A phenylalanine on a β-strand marks this site on the target, a PilZ domain-containing protein from Bacillales. Helices of a 63-residue minibinder rest against it. All structures and binding outcomes here are a computer model's best guesses, not measurements.

Target sequence: MIKNSNNIEFWKGQLFELQTADREIFFTQLIKNGDASLLIQRPVNRKNMFMPITSNLPITVYYYDDEQQGLYTFESNIELYQNRQVVMGKPSVDSIKKAERRRYFRVQVGVEMRLCLQSPDNSSEIEYTTLLTHDISGGGLSFLYPDKLVEKGDLVVGTLHLKTKNDQKKIGFNGKVVNMIKLQNKFFRISLEFIQMKEPVRADMIKFCMTKQIELRKKLKHYSI

Starting binder: DEDDDGFLSDEDINKALSVAEKAIEKGKSKEEIIKLGIDSVGNLDNDDSIYIAKVIELMLKMR

The two are predicted to dock like this:
């Protein structure tokens, strides 16, 4: 007799990011582990709209594993059961893979940031600027500024004031400018990659992003983790 | 209720900035410039409205 290796159990409130074949992204949380399925909340997109679910819709699932401190992925199918319950197929342990390096959950949220810019040349002026982020992840952040503040490849230093409903923390970071997108009225959207970030600090960033993702999804119930 | 636009695109940002610039040219007050910028995007939740307000304040500070 072939034994089933489907013995994984997730924590109640486990955040899942769901991606369809069309690359649409939805967010949900685990309600209950079943024998062959996972009962989840009705997934919502970034616009807080419910996922349209047809019979047996294929999806890719992403989640952060706190114990292994990494992002993991599996393939599944989602369906709306009896017009009320959303379920997805439970993966076998062997079908779960570590997600590709440098992929992190991104959340659009204004986080208070103090940024220090230093010209690599001569009479460098150290300038401290207090801004809000445009978005943030475990791998980096972006922000808006009405000037060409930096160039691609520049190194920056800053602090972030991470605030959630139940917690706050200040995090120091080193960053490298990896992208700049010109907007109207001399604004740029400047993207930073975190460099040399220690893994406990990155774990704090990832947990912050997950908590904020749920806080921002007004149609999702919040579960204690 | 809102129409669930929880994500600000570059297009949304550009629209708010353009409307704010025109309001500045017409001599509107800071409060009115911010309101017009927010309204130009439409259907923003409170967090997105606060963010747009901060972007417009930065635009005004740096002029």
């Amino acid at each position: 007799m072939i034994k089933n290796s489907n013995n994984i159990e997730f924590w109640k409130g486990q955040l899942f990011e769901l991606q369809t074949a069309d690359r649409e992204i939805f967010f949900t949380q685990l309600i209950k582990n079943g024998d062959a399925s996972l009962l989840i909340q009705r997934p919502v997109n970034r616009k807080n709209m419910f996922m349209p679910i047809t019979s047996n819709l294929p999806i890719t699932v992403y989640y952060y594993d706190d114990e292994q401190q990494g992002l993991y992925t599996f393939e599944s199918n989602i369906e709306l059961y009896q017009n009320r319950q959303v379920v997805m197929g439970k993966p076998s342990v062997d079908s779960i893979k570590k997600a590709e390096r440098r992929r992190y959950f991104r959340v659009q949220v204004g986080v208070e940031m103090r940024l220090c810019l230093q010209s690599p040349d001569n009479s460098s002026e150290i300038e401290y600027t207090t801004l809000l982020t445009h978005d943030i992840s475990g791998g980096g952040l972006s922000f808006l500024y009405p000037d060409k503040l930096v160039e691609k490849g520049d190194l920056v230093v800053g602090t972030l004031h991470l605030k959630t409903k139940n917690d706050q923390k200040k995090i120091g970071f080193n960053g490298k400018v990896v992208n700049m997108i010109k907007l109207q009225n001399k604004f740029f959207r400047i993207s930073l990659e975190f460099i040399q970030m220690k893994e406990p600090v990155r774990a704090d960033m990832i947990k912050f992003c997950m908590t904020k993702q749920i806080e921002l999804r007004k149609k999702l119930k919040h579960y204690s983790i | 209720d809102e129409d669930d636009d929880g994500f600000l695109s570059d297009e949304d940002i550009n629209k708010a900035l353009s409307v704010a610039e025109k309001a500045i040219e017409k001599g509107k007050s800071k409060e009115e410039i911010i309101k017009l910028g927010i309204d130009s995007v439409g259907n923003l939740d409170n967090d997105d409205s606060i963010y747009i307000a901060k972007v417009i304040e930065l635009m005004l500070k740096m002029r």

That phenylalanine, target F187, meets binder L17 from helix 1 and V55 and M59 from helix 3. Elsewhere, binder D10 forms a salt bridge with target R189, and binder Y51 lies against target L132, H134 and L144. Each mutant is made from the running best, initially this design, and compared with it.

Q: Is I50R favourable or unfavourable for binding?

A: Favourable, by prediction. Neither isoleucine nor arginine at this helix 3 position keeps a steady hold on the target, so the contacts do not explain the gain. I50R is carried forward.

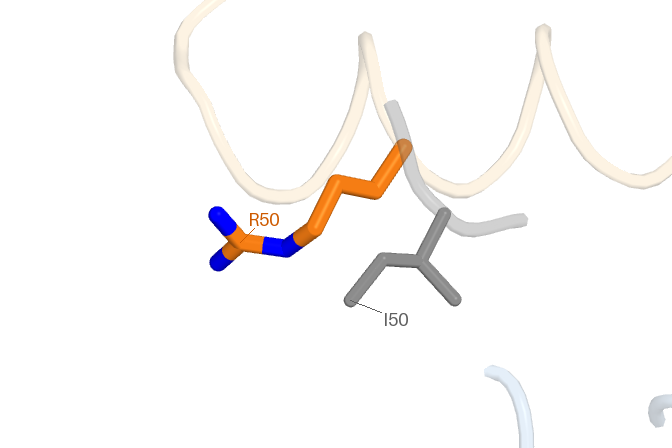
I50R, with the old side chain gray and the new one orange; target residues, blue in close-ups, are too distant to appear here. Here and below, any dashes link polar atoms that lie close in one sampled model; the text follows the consensus of the predictions, so the two can differ.

Q: Is E2L+D4N+K54R affinity-enhancing, affinity-reducing or affinity-neutral?

A: Affinity-neutral, as modelled. Positions 2 and 4 in the binder's opening loop give up glancing contacts around target I25. In helix 3, R54 rests on target L132 as lysine does and adds a salt bridge to target E112, without net benefit to the mutant. The running best stays.

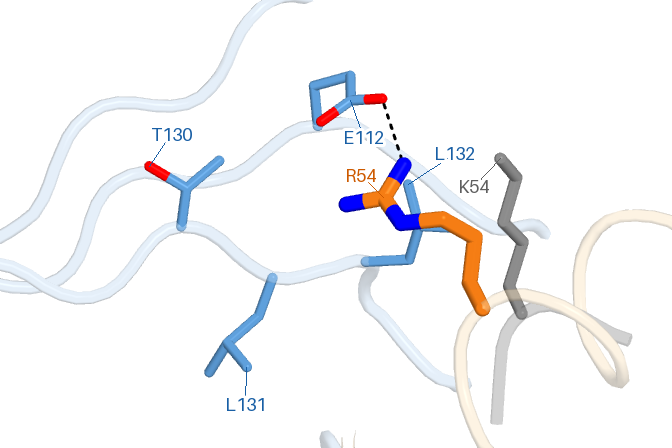
K54R beside target E112, T130, L131 and L132.

Q: Does D5Y improve binding to the target?

A: No, it is a predicted regression. This loop residue leaves target I25 to lie against target E17 and R102, hydrogen bonding to the latter. Those contacts may not repay the loss of a negative charge near several target arginines. The mutant is set aside.

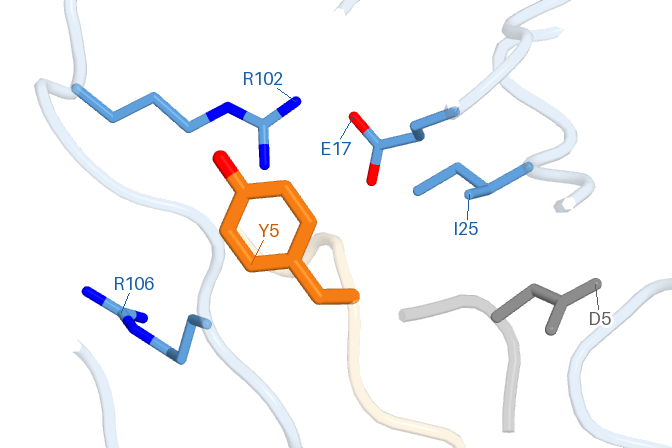
D5Y with target E17, I25, R102 and R106, the old binder overlaid on the new pose.

Q: Up, down or flat: binding after D47E?

A: Flat, in the prediction. This helix 3 residue exchanges a salt bridge with target K218 for packing against target L216, apparently an even trade. The running best is unchanged.

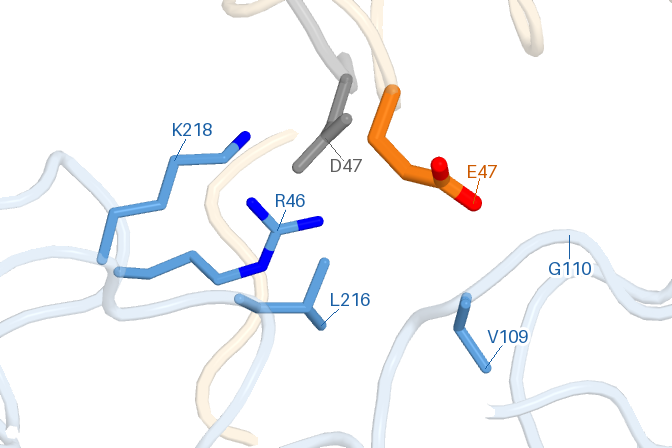
D47E among target R46, V109, G110, L216 and K218.

Q: Were the binder to carry D10S, how would it fare against the running best?

A: Likely far worse, according to the model. D10 in helix 1 touches target L183 and pairs with target R189, whereas the serine mutant cannot be placed reliably on the target. A short, neutral side chain cannot make that salt bridge, which suggests the bridge anchors the binder. D10 stays.

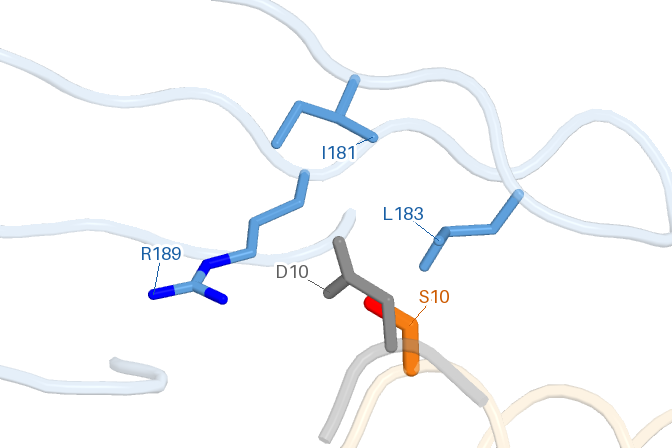
D10S near target I181, L183 and R189.

Q: Does E21I count as favourable or unfavourable for binding?

A: Strongly unfavourable, as computed. Glutamate in helix 1 only grazes target N185, while isoleucine settles against it. Closer contact does not explain the drop, though a hydrophobic side chain may suit this polar edge poorly. E21 is retained.

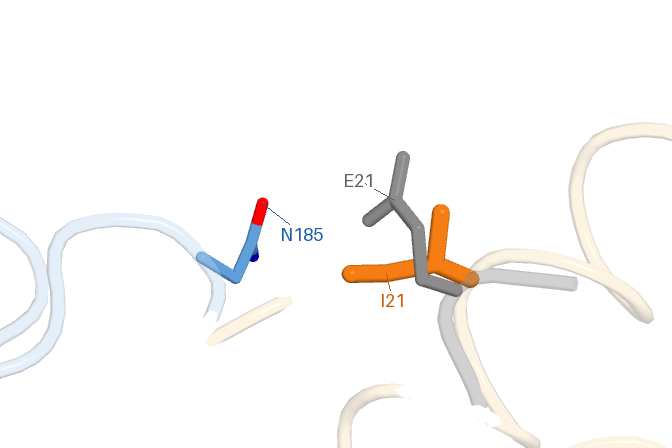
E21I next to target N185.

Q: How should L17E be categorised: affinity-enhancing, affinity-reducing or affinity-neutral?

A: Affinity-reducing, by a large predicted margin. Glutamate in helix 1 still meets target N185 and F187 and adds a hydrogen bond to the backbone of target K186. Nearby contacts form, but others vanish, including binder L8 with target Q108 and binder V55 with target L144. A charge against the aromatic ring probably costs more than the new bonds return. L17 stays.

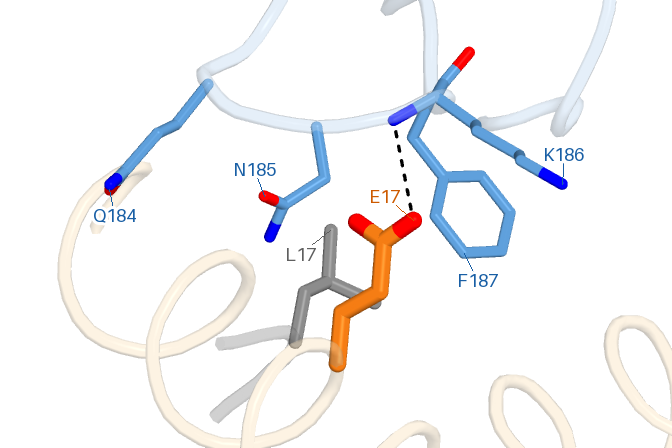
L17E with target Q184, N185, K186 and F187.

Q: Does F7Y+V55I+L58I represent an improvement in binding?

A: No, a large regression is predicted. Loop position 7 still only brushes the target, and I55 in helix 3 keeps target L144 and F187. Binder positions 58 and 62 both lose target Y145. The isoleucines may fit this hydrophobic patch badly, but no single mutation can be blamed. None is kept.

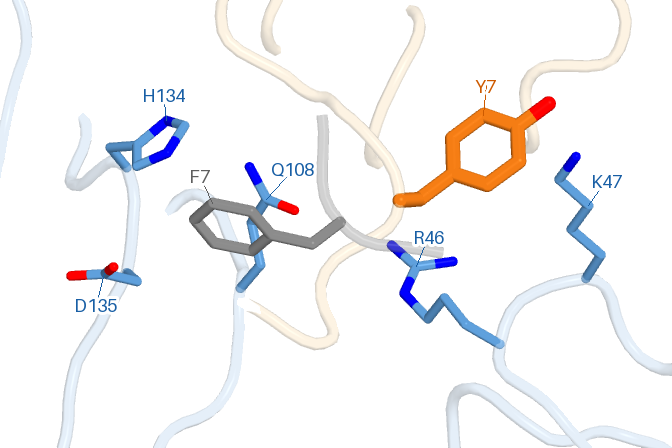
F7Y among target R46, K47, Q108, H134 and D135.

Q: After D5E+L8I+D10T, is binding up, down or flat?

A: Sharply down, in the model. The running best uses loop residues D5 and L8 to hold target I25 and Q108, and D10 to pair with target R189; the mutant finds no dependable placement. Losing that salt bridge is a plausible cause, given D10S, although the loop mutations may contribute. The mutant is dropped.

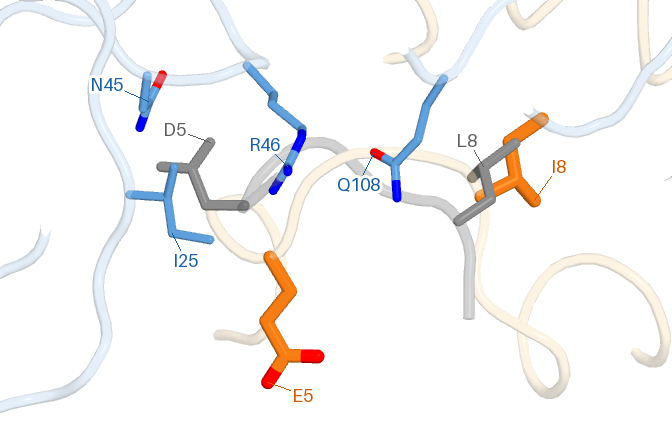
D5E and L8I near target I25, N45, R46 and Q108.

Q: How would a binder carrying N14G+L17E+S18E compare with the running best?

A: It is expected to fare far worse. In helix 1, glycine gives up N14's packing against target L183 and its hydrogen bond to the backbone of target Q184. E17 again sits against target F187, and position 18 still only skims target N185. Binder R50 gains a salt bridge to target E112, and binder L58 reaches target F187, without rescuing the mutant. Since L17E is damaging alone, the cost of its companions is unclear. The running best stands.

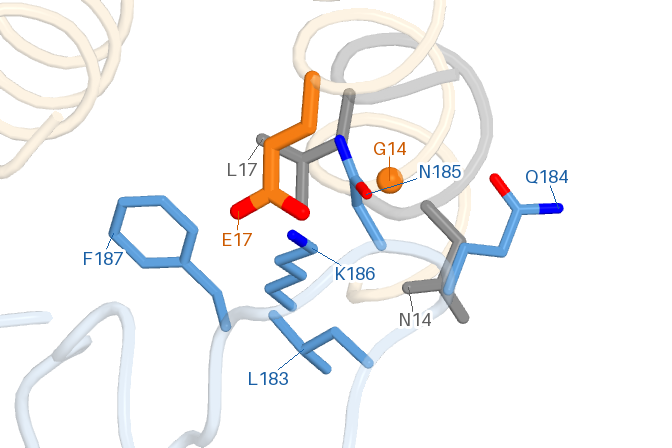
L17E and N14G beside target L183, Q184, N185 and F187.

Q: Favourable or unfavourable for binding: L17N?

A: Very unfavourable, the model predicts. Leucine lies against target N185 and F187, but with asparagine no trustworthy arrangement emerges. Both a charged and a neutral polar replacement do badly, suggesting that this position needs hydrophobic character. L17 remains.

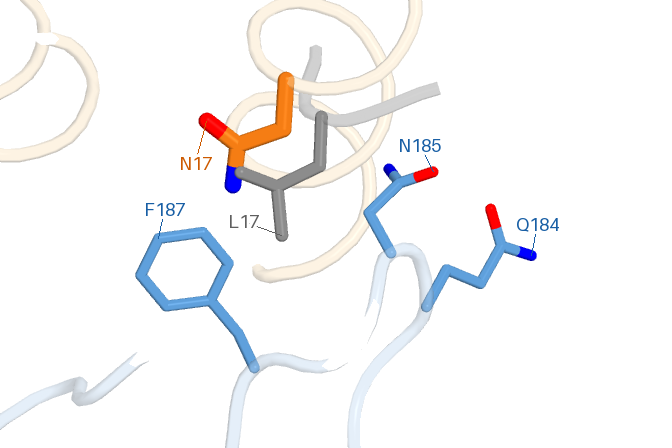
L17N with target Q184, N185 and F187.

Q: Does K54H enhance affinity, reduce it or leave it unchanged?

A: It enhances predicted affinity. Histidine in helix 3 keeps lysine's contact with target L132, hydrogen bonds to that residue's backbone and also reaches target L131. Binder R50 now engages target G110 and L132, although some packing against target Y145 and L183 is lost. A compact ring that can hydrogen bond may suit this strand better than a long, flexible side chain. K54H joins I50R in the running best.

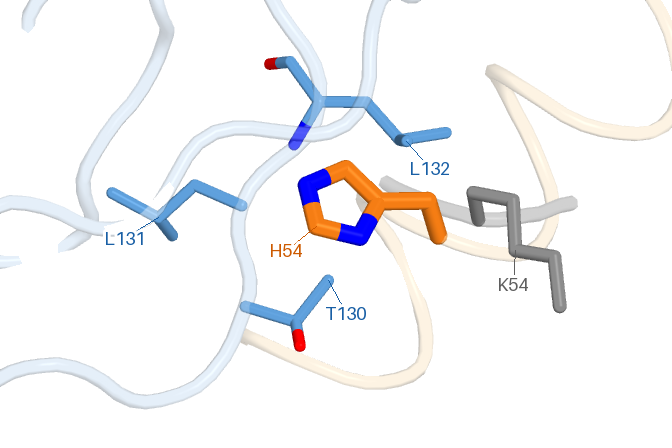
K54H alongside target T130, L131 and L132.

Q: Is the L44A mutant an improvement in binding?

A: Yes, a computed improvement. Neither side chain at this loop position makes lasting contact with the target. However, nearby binder D45 and D48 gain salt bridges to target K47, so the smaller residue may let the loop settle differently. Binder L8 switches its backbone hydrogen bond from target Q108 to H134, and binder V55 loses target L144. L44A is carried forward.

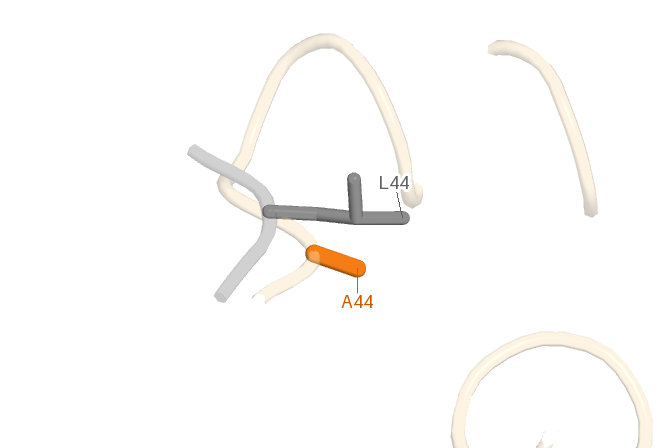
L44A, with no target residue near enough to be shown.

Q: Up, down or flat: binding with D5Y+D47E+Y51I?

A: Up, by prediction. Loop residue Y5 stays on target I25 and replaces a salt bridge to target R46 with a backbone hydrogen bond. In helix 3, position 47 leaves target R46 for target V109 and L216 and bonds to the backbone of target G110. The smaller I51 keeps target H134 and trades target L132, T133 and L144 for Q108. Binder F7 also settles against target R106, V107 and D135.

On an earlier running best, D5Y alone is predicted to hurt and D47E to be neutral. Y51I is never tested alone, so the credit belongs to the combination, and all three are kept.

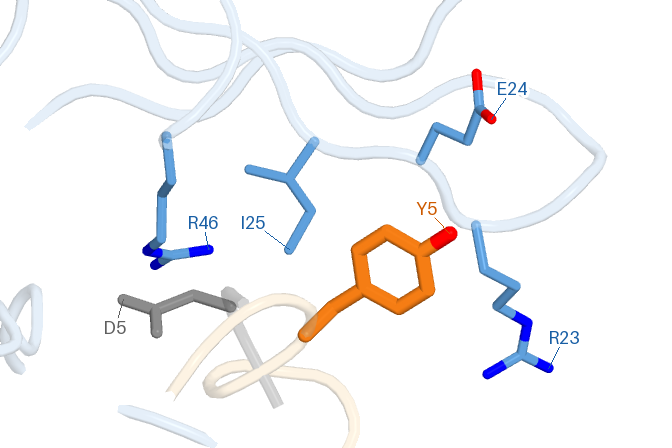
D5Y with target R23, E24, I25 and R46, the old binder overlaid on the new pose.

Q: Were the binder to carry D4N, how would it fare?

A: Likely on par with the running best, as modelled. This loop position loses a faint contact with target R106, and binder D45 loses packing against target K47. Neither change seems to matter much, and D4 stays.

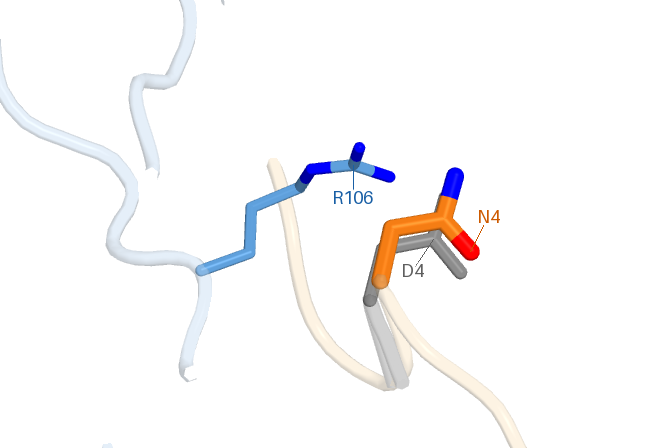
D4N near target R106.

Q: Is M59L favourable or unfavourable for binding?

A: Neither; it looks neutral in the prediction. Leucine in helix 3 covers target N185 and F187 as methionine does, so either hydrophobic side chain appears adequate. The running best keeps M59.

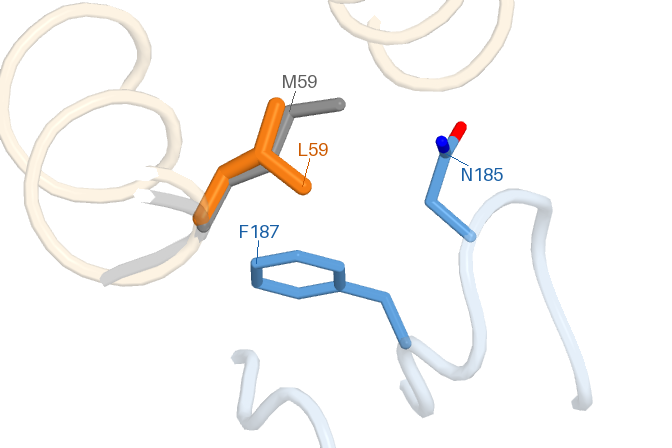
M59L beside target N185 and F187.

Q: Affinity-enhancing, affinity-reducing or affinity-neutral: which is R50K?

A: Affinity-neutral, as computed. Lysine in helix 3 preserves the hydrogen bond to the backbone of target G110 and adds packing against target G110 and L132, while binder D45 loses packing against target K47. Either long, basic side chain seems to serve. R50 stays.

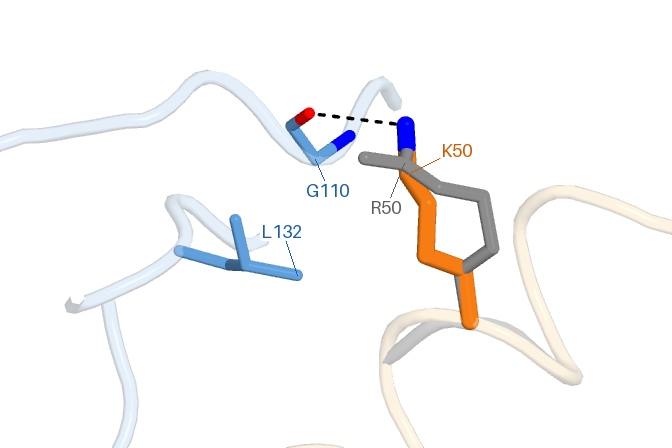
R50K with target G110 and L132.

Q: Does E47Y improve binding to the target?

A: No, the model gives a regression. Tyrosine in helix 3 gives up glutamate's contacts with target V109, G110 and L216 for a backbone hydrogen bond with target K219. The binder shifts: its Y5 leaves target I25, and its F7 moves from target R106 and V107 toward target K47. The ring may be too bulky for a spot that accepts either acidic residue. E47 is retained.

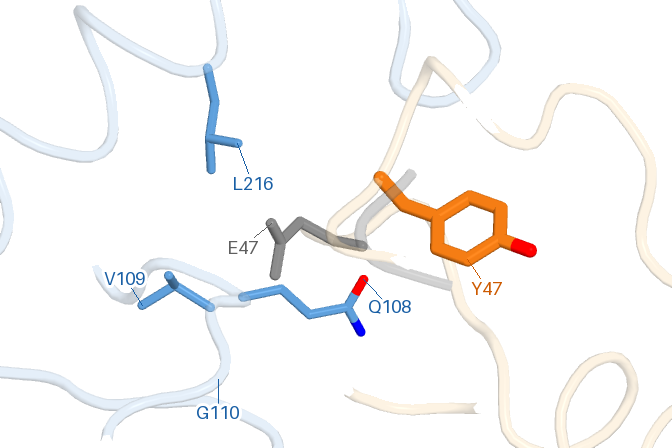
E47Y among target Q108, V109, G110 and L216.

Q: Which design is best overall?

A: The binder carrying D5Y+L44A+D47E+I50R+Y51I+K54H. It is predicted to bind far better than the starting design, and its interface is modelled with confidence.

Final binder: DEDDYGFLSDEDINKALSVAEKAIEKGKSKEEIIKLGIDSVGNADNEDSRIIAHVIELMLKMR

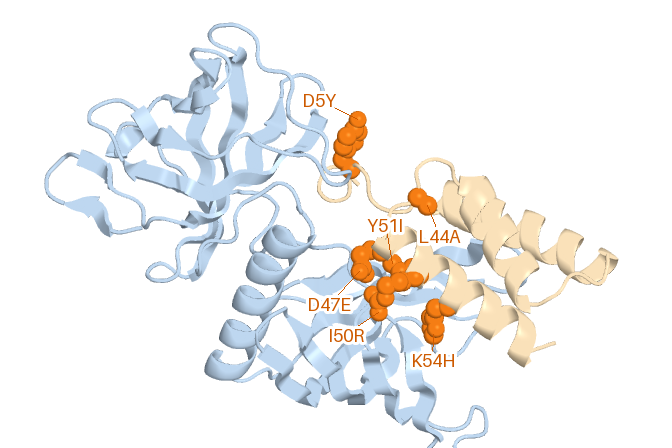
The whole final complex, with the target pale blue, the binder pale orange and side chains that differ from the start as orange spheres.

Q: What does this target want from a binder?

A: On helix 1, the predictions favour aspartate at position 10, paired with target R189, and hydrophobic leucine at 17, against target F187. Between them, binder N14 bonds to the backbone of target Q184. On helix 3, hydrophobic V55, L58 and M59 cover the patch around target L144, P146 and F187, with leucine equally acceptable at 59. Histidine is favoured at 54, by target L131 and L132, and arginine or lysine at 50, by target G110.

The predictions also favour a small alanine at binder position 44, with acidic D45 and D48 facing target K47. Binder Y5, E47 and I51 are favoured as a set, in an arrangement that seats binder F7 against target R106, V107 and D135.

They argue against removing the binder's charge at 10, placing polar residues at 17, isoleucine at 21 or tyrosine at 47, and combining F7Y+V55I+L58I. An added hydrogen bond or salt bridge does not by itself ensure better predicted binding, so each mutation needs judging across the whole interface.